# Shaping a minibinder for a FliG domain protein

The target is a Candidatus Levybacteria protein containing a flagellar motor switch protein FliG C-terminal domain; the sequence used may be just one domain.

Target sequence: MKHKHFYSHLIQSTDITLEIAELDIQKQERVNLLSLFEVNIHASVVSAVLDELSPEDKKIFLKHLSEGNHKKLWQHLNQKIKNANRKIENTIKRVKKELLEDIQEAKKLKKKSKSF

Its binding site is mostly helical and mixes hydrophobic, polar and charged side chains. A 75-residue minibinder meets it with its second and third helices.

Starting binder: NFFDDFLKRLQRAAIRFIKNGEFSASDLLEAAKSDFELIIEELAEDDDDDSAEDYLKSYIRFIRSLFRLILKTIA

In silico complex, binder last:
Amino acid sequence: MKHKHFYSHLIQSTDITLEIAELDIQKQERVNLLSLFEVNIHASVVSAVLDELSPEDKKIFLKHLSEGNHKKLWQHLNQKIKNANRKIENTIKRVKKELLEDIQEAKKLKKKSKSF
Amino acid sequence: NFFDDFLKRLQRAAIRFIKNGEFSASDLLEAAKSDFELIIEELAEDDDDDSAEDYLKSYIRFIRSLFRLILKTIA
């Protein structure tokens, strides 16, 4: 099975899916939140990669990204970025933690609104 | 400037979503994806313009705020 993103093997979505399911919301709203989670991760990873690359290498990266050539993309990143896999994984973990915290805060607000 | 207009349109759409329910979250999401694609296209074409990277960072802040906004609307 082909991965949607070059970093898909570095991300686990089980916990975010469960947290969104606990919000007791409609299926379409769950789908929208999961899509927005995906956009948050993807934009953040792309920005983190661009921050590590020279202008010339930014263009090469964006070309591989647009072509969906994940093998060449990783070969290029590993050649040009020290510890590329770890840096991308750390970005994913940070953004995921922040989004999970946002979900927990929303759950707290929902409880307070029902109590008043 | 070009990126300012995109971000302002997304912000207005998000405000309309909150106040009036005029847009679905699906419509906001599709608009946000389209803006991201335009940012990436500009980054790929532009040699010396740092504005697209600055807008990418502003876009990330907006997308994070949109996530929180939709959560608050549901709560």

All structures and outcomes here are computed predictions, not measurements, and real binding may differ. Each variant is made from the parent sequence, meaning the best design so far. Target residues are always marked as such; all others belong to the binder.

## The two contact helices

Any binding penalty from leucine in place of Ala25, isoleucine in place of Tyr59 and histidine in place of Phe67?

Yes, a large predicted penalty, so the parent sequence stays. The variant cannot be placed reliably on the target. Phe67 sat among target Leu33, Leu36, Leu99 and Ile103, a hydrophobic patch that probably suits polar histidine poorly, though the other changes may share the blame.

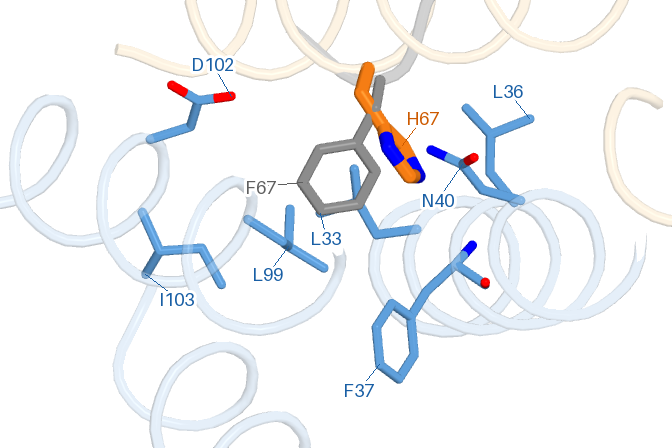
Histidine (orange) in place of Phe67 (gray), with target residues including Leu33, Leu99 and Ile103 in blue. The close-ups each come from a single predicted structure, whose polar contacts are dashed; the description keeps to bonds found in a majority of the models.

How do threonine in place of Leu29 and valine in place of Ile60 look for binding?

Promising: predicted binding improves, and both are kept. Thr29 still touches target Leu36 and adds a hydrogen bond to target Asn32, which leucine's side chain cannot offer. The smaller Val60 still reaches target Ala43. The new bond may help, although Ser26 loses its own to the same asparagine.

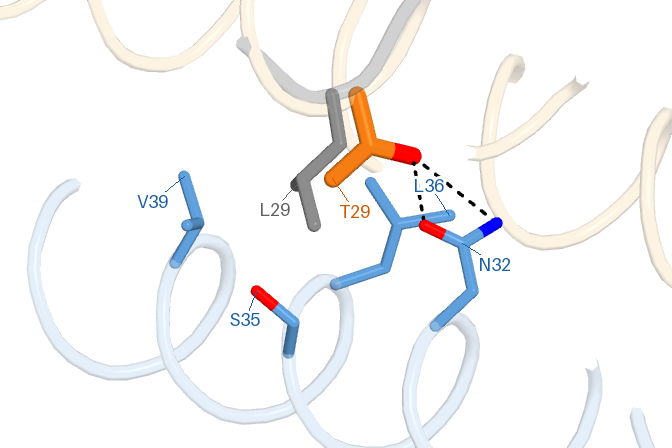
Threonine in place of Leu29, with target Asn32, Ser35 and Leu36.

What do threonine in place of Ser26, asparagine in place of Glu45 and glutamate in place of Asp50 do to the strength of the complex?

Nothing notable in the prediction, so none is kept. Thr26 hydrogen-bonds to target Gln28 and Asn32, but Thr29 loses its bond to the latter, perhaps an even trade. Positions 45 and 50 make little contact either way.

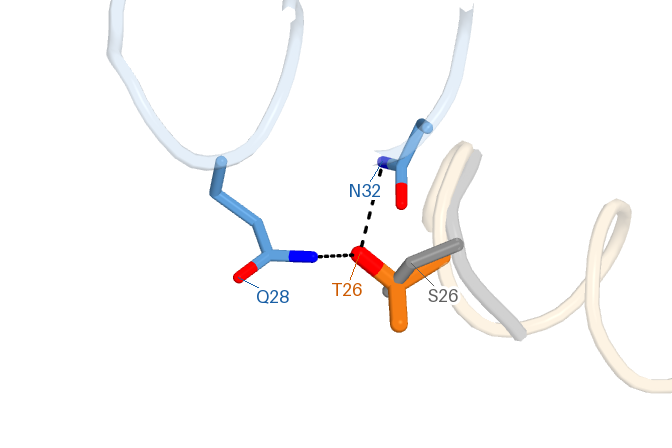
Threonine in place of Ser26, with target Gln28 and Asn32.

## The middle of the third helix

Should the variant with aspartate in place of Glu45, glutamate in place of Ile63, histidine in place of Arg64 and threonine in place of Ile70 bind worse than the parent sequence?

Yes, it is predicted to bind worse and is dropped. His64 hydrogen-bonds to target Asp102 but lacks arginine's salt bridges to target Glu98 and Asp102. Glu63 gives up isoleucine's hydrophobic contact with target Leu36. Either loss could matter.

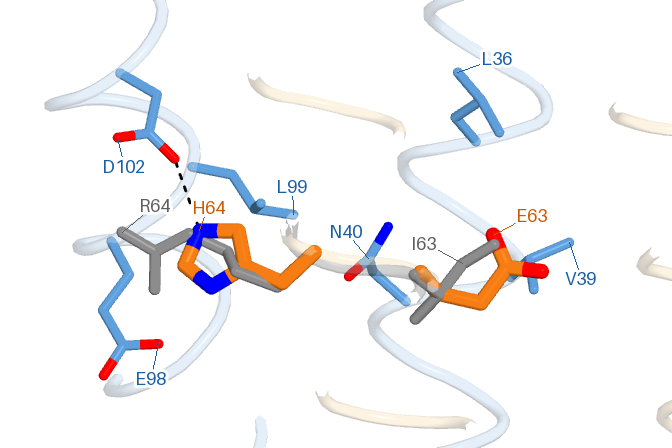
Histidine in place of Arg64 and glutamate in place of Ile63, with target Leu36, Glu98 and Asp102.

Any binding penalty from leucine in place of Arg64 and glutamine in place of Leu66?

Yes, a large one in the model, and neither is kept. Leu64 touches target Leu99 but cannot pair with the nearby acids, while polar Gln66 loses leucine's hold on target Leu36.

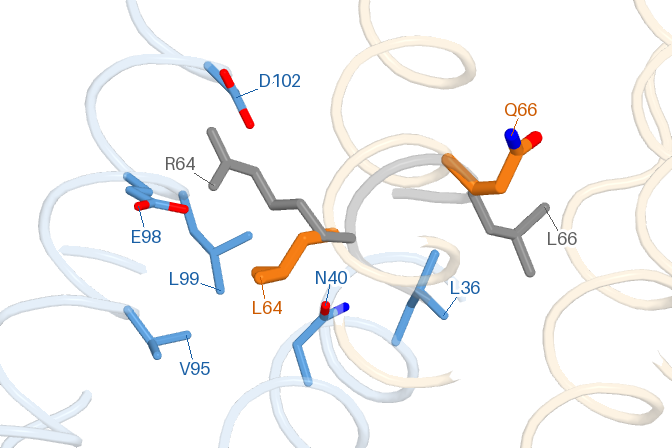
Leucine in place of Arg64 and glutamine in place of Leu66, with target Leu36, Glu98 and Asp102.

How does binding look with asparagine in place of Ser26, glutamine in place of Leu43, histidine in place of Val60 and asparagine in place of Ile63?

Very poor: predicted binding deteriorates sharply, and the variant is discarded. No dependable arrangement emerges. Val60 lay against target Ala43, and Ile63 against target Leu36 and Val39, so polar replacements plausibly disrupt a close hydrophobic fit.

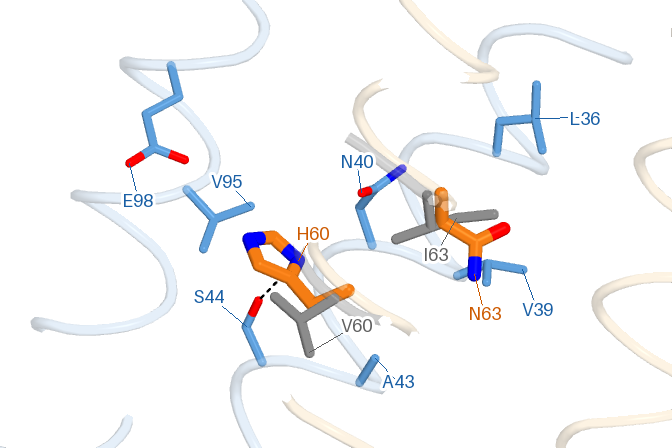
Histidine in place of Val60 and asparagine in place of Ile63, with target Val39, Asn40 and Ala43.

What do alanine in place of Ile63, valine in place of Leu66 and tryptophan in place of Phe67 do to the strength of the complex?

They are predicted to weaken it, so the parent sequence stands. Trp67 retains phenylalanine's contacts and adds a hydrogen bond to target Asp102, and Val66 still meets target Leu36. Ala63, however, no longer rests against target Leu36 and Val39, a possible source of the loss.

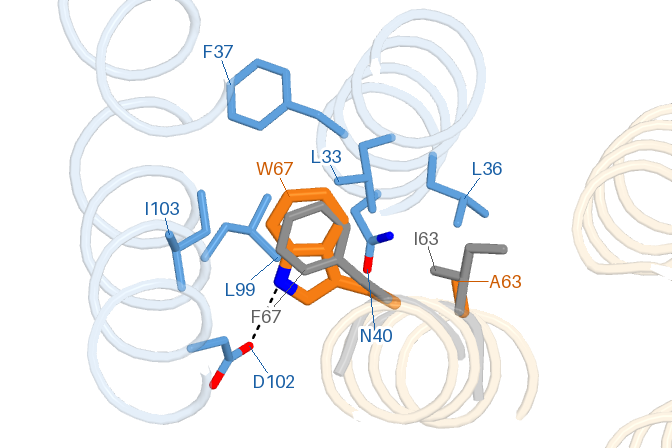
Tryptophan in place of Phe67 and alanine in place of Ile63, with target Leu36, Asn40 and Asp102.

Should the variant with glutamine in place of Phe36, phenylalanine in place of Leu56, tryptophan in place of Phe67 and glutamine in place of Ala75 bind worse than the parent sequence?

No, it is expected to bind better, and all four carry forward. Leu56 touched only target Ser47, whereas the broader Phe56 also covers target Ala43, Val46 and Leu50. Trp67 again fills the hydrophobic patch while bonding to target Asp102. Gln36 trades contact with target Val46 for a hydrogen bond to the backbone of target Val39, and terminal Gln75 settles against target Ala106 and Lys110. No single change can take the credit.

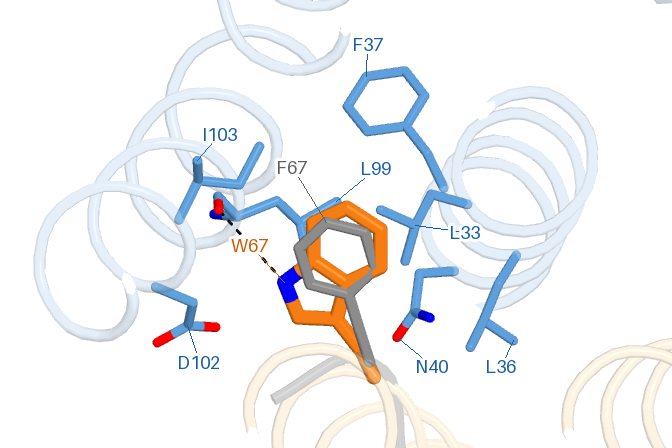
Tryptophan in place of Phe67, with target Leu33, Phe37, Leu99 and Asp102.

## The ends of the helices

Any binding penalty from histidine in place of Thr29 and lysine in place of Ala44?

Yes, a large computed penalty, so both are dropped. His29 bonds to target Ser35 but abandons target Asn32 and Leu36, suggesting that its ring fits less well than threonine. At the second helix's other end, Lys44 keeps target Leu62 and adds target Lys63 and Ser66, though it brings like charges together.

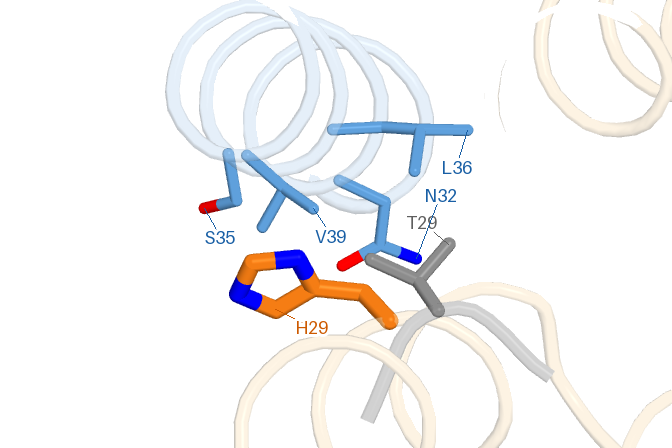
Histidine in place of Thr29, with target Asn32, Ser35 and Leu36.

How do serine in place of Phe3, leucine in place of Asp49 and alanine in place of Ile74 look for binding?

Promising: modelled binding improves, and this becomes the parent sequence. Asp49 had no lasting partner, but Leu49 lies against target Pro55, Lys58 and Lys59, probably using the lysines' hydrocarbon stems. That may outweigh Ala74's retreat from target Ile25, Glu29 and Leu33. Position 3 stays outside the interface.

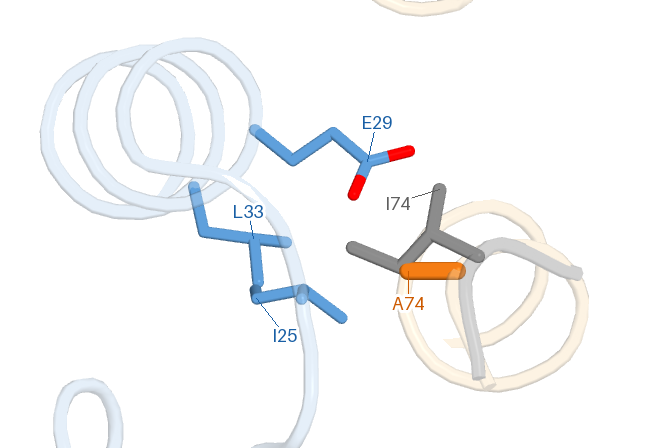
Alanine in place of Ile74, with target Ile25, Glu29 and Leu33.

What do threonine in place of Ser26, phenylalanine in place of Tyr59 and valine in place of Ile70 do to the strength of the complex?

They weaken it in the prediction and are not kept. Once more Thr26 bonds to target Gln28 and Asn32 while Thr29 loses its bond, hinting at competition. Phe59 loses tyrosine's faint contacts, and Val70 touches target Leu33 as well as Leu36. The contacts single out no cause.

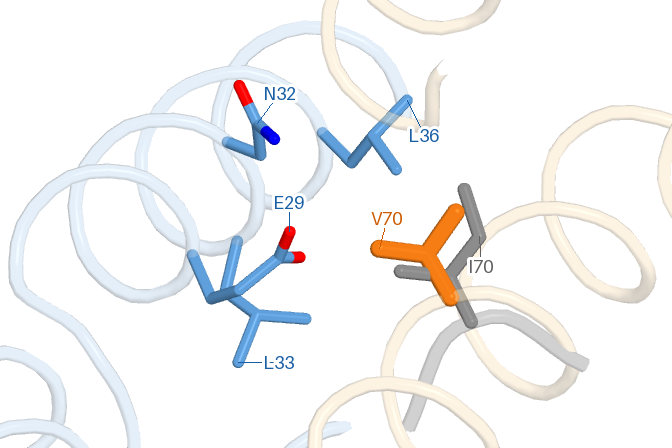
Valine in place of Ile70, with target Leu33 and Leu36.

## The charged patches

Should the variant with isoleucine in place of Glu53 and valine in place of Leu66 bind worse than the parent sequence?

Yes, weaker binding is predicted, so it is set aside. Ile53 removes a negative charge near target Asp51 but forfeits the salt bridge to target Lys58, possibly the greater effect. Val66 keeps target Leu36, while Ala25 and Thr29 lose hydrogen bonds to target Asn32.

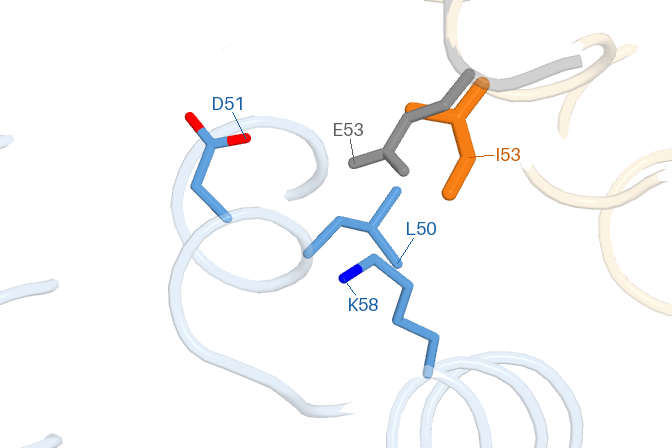
Isoleucine in place of Glu53, with target Leu50, Asp51 and Lys58.

Any binding penalty from aspartate in place of Glu41, aspartate in place of Glu53 and arginine in place of Lys57?

Yes, a large one is predicted, and none is kept. The salt bridges from position 53 to target Lys58 and from 57 to target Asp51 survive, and Asp41 gains a bond to target Ser66. However, the shorter Asp53 leaves target Leu50, and backbone hydrogen bonds to target Lys59 and Asn40 are lost elsewhere. Preserving charge is apparently not enough.

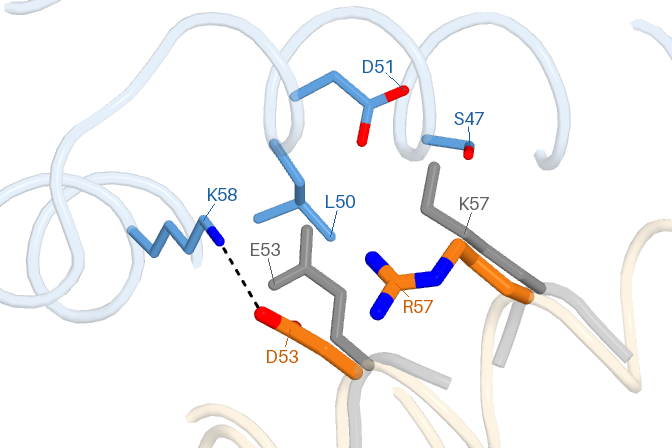
Aspartate in place of Glu53 and arginine in place of Lys57, with target Leu50, Asp51 and Lys58.

How does binding look with leucine in place of Ile40, asparagine in place of Glu45, and isoleucine in place of both Glu53 and Leu66?

Very poor: computed binding falls steeply, and the parent sequence stays. Ile53 again lacks the salt bridge to target Lys58. Positions 40 and 45 contribute little contact, and Ile66 retains target Leu36. Backbone bonds to target Asn32 and Lys59 disappear elsewhere, suggesting a shifted second helix.

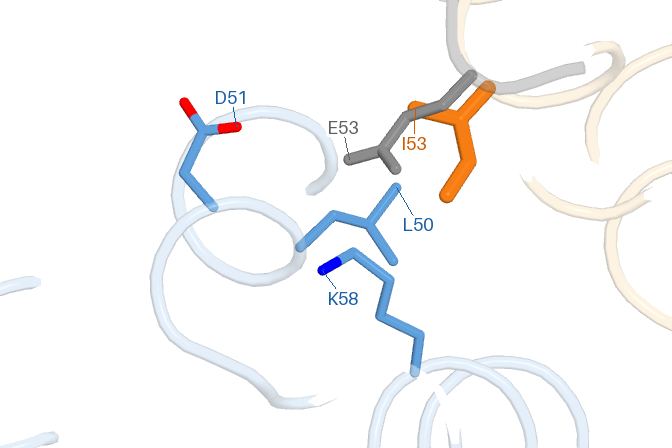
Isoleucine in place of Glu53, with target Leu50, Asp51 and Lys58.

What do glutamine in place of Lys33, valine in place of Tyr59 and leucine in place of Arg64 do to the strength of the complex?

They are expected to weaken it greatly and are dropped. Gln33 keeps target Val39 and removes a like charge near target Lys4, while Val59 loses only slight contacts. Leu64 is the likelier cause, surrendering the salt bridge to target Glu98, the side-chain bond to target Asn40 and contact with target Leu99.

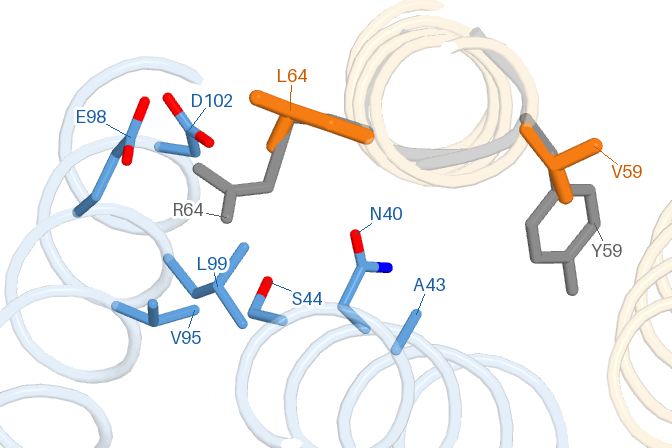
Leucine in place of Arg64 and valine in place of Tyr59, with target Asn40, Ala43 and Glu98.

Should the variant with leucine in place of Glu30, methionine in place of Arg64, and glutamate in place of both Val60 and Ile70 bind worse than the parent sequence?

Yes, far worse by prediction, so it is discarded. Met64 touches target Glu98 without a charge to pair with it. Position 60 swaps target Ala43 for a bond to target Ser44, and Glu70 puts a probably unwelcome charge against target Leu33 and Leu36. Position 30 loses a glancing contact with target Ser35.

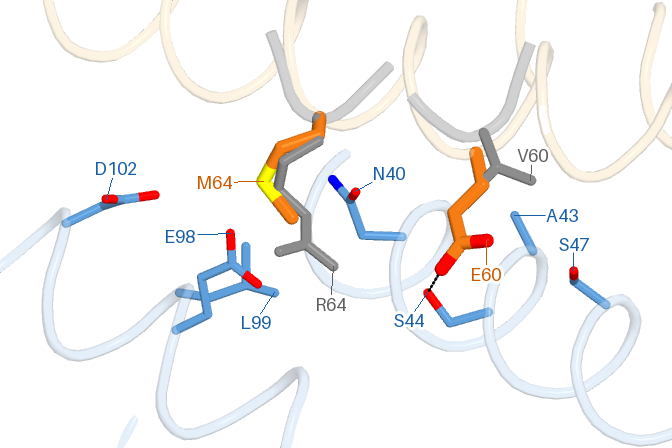
Methionine in place of Arg64 and glutamate in place of Val60, with target Ala43, Ser44 and Glu98.

## What this target wants

The best design is the variant that introduced Ser3, Leu49 and Ala74, inheriting Thr29, Gln36, Phe56, Val60, Trp67 and Gln75. Its interface is confidently modelled, and it is predicted to bind far better than the start.

Final binder: NFSDDFLKRLQRAAIRFIKNGEFSASDLTEAAKSDQELIIEELAEDDDLDSAEDYFKSYVRFIRSLWRLILKTAQ

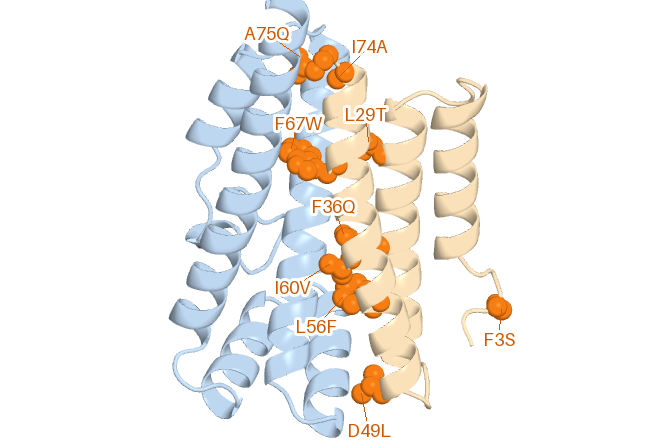
The final complex, with the target pale blue, the binder pale orange and side chains that differ from the start as orange spheres.

The predictions favor a hydrophobic face along the third helix: Leu49 beside target Pro55, aromatic Phe56 over target Val46 and Leu50, compact Val60 at target Ala43, and aliphatic residues at 63, 66, 70 and 71. Position 67 suits a large aromatic, with tryptophan also bonding to target Asp102.

Around that face, they favor Arg64 for target Glu98 and Asn40, Glu53 for target Lys58, and Lys57 for target Asp51. On the second helix, small polar Thr29 serves target Asn32, Gln36 reaches the target backbone, and the backbone near position 44 holds target Lys59.

They disfavor replacing Arg64 or Glu53, putting polar side chains on the hydrophobic face, shrinking Ile63 and placing histidine at 29. Because the changes came in groups, each preference remains an inference.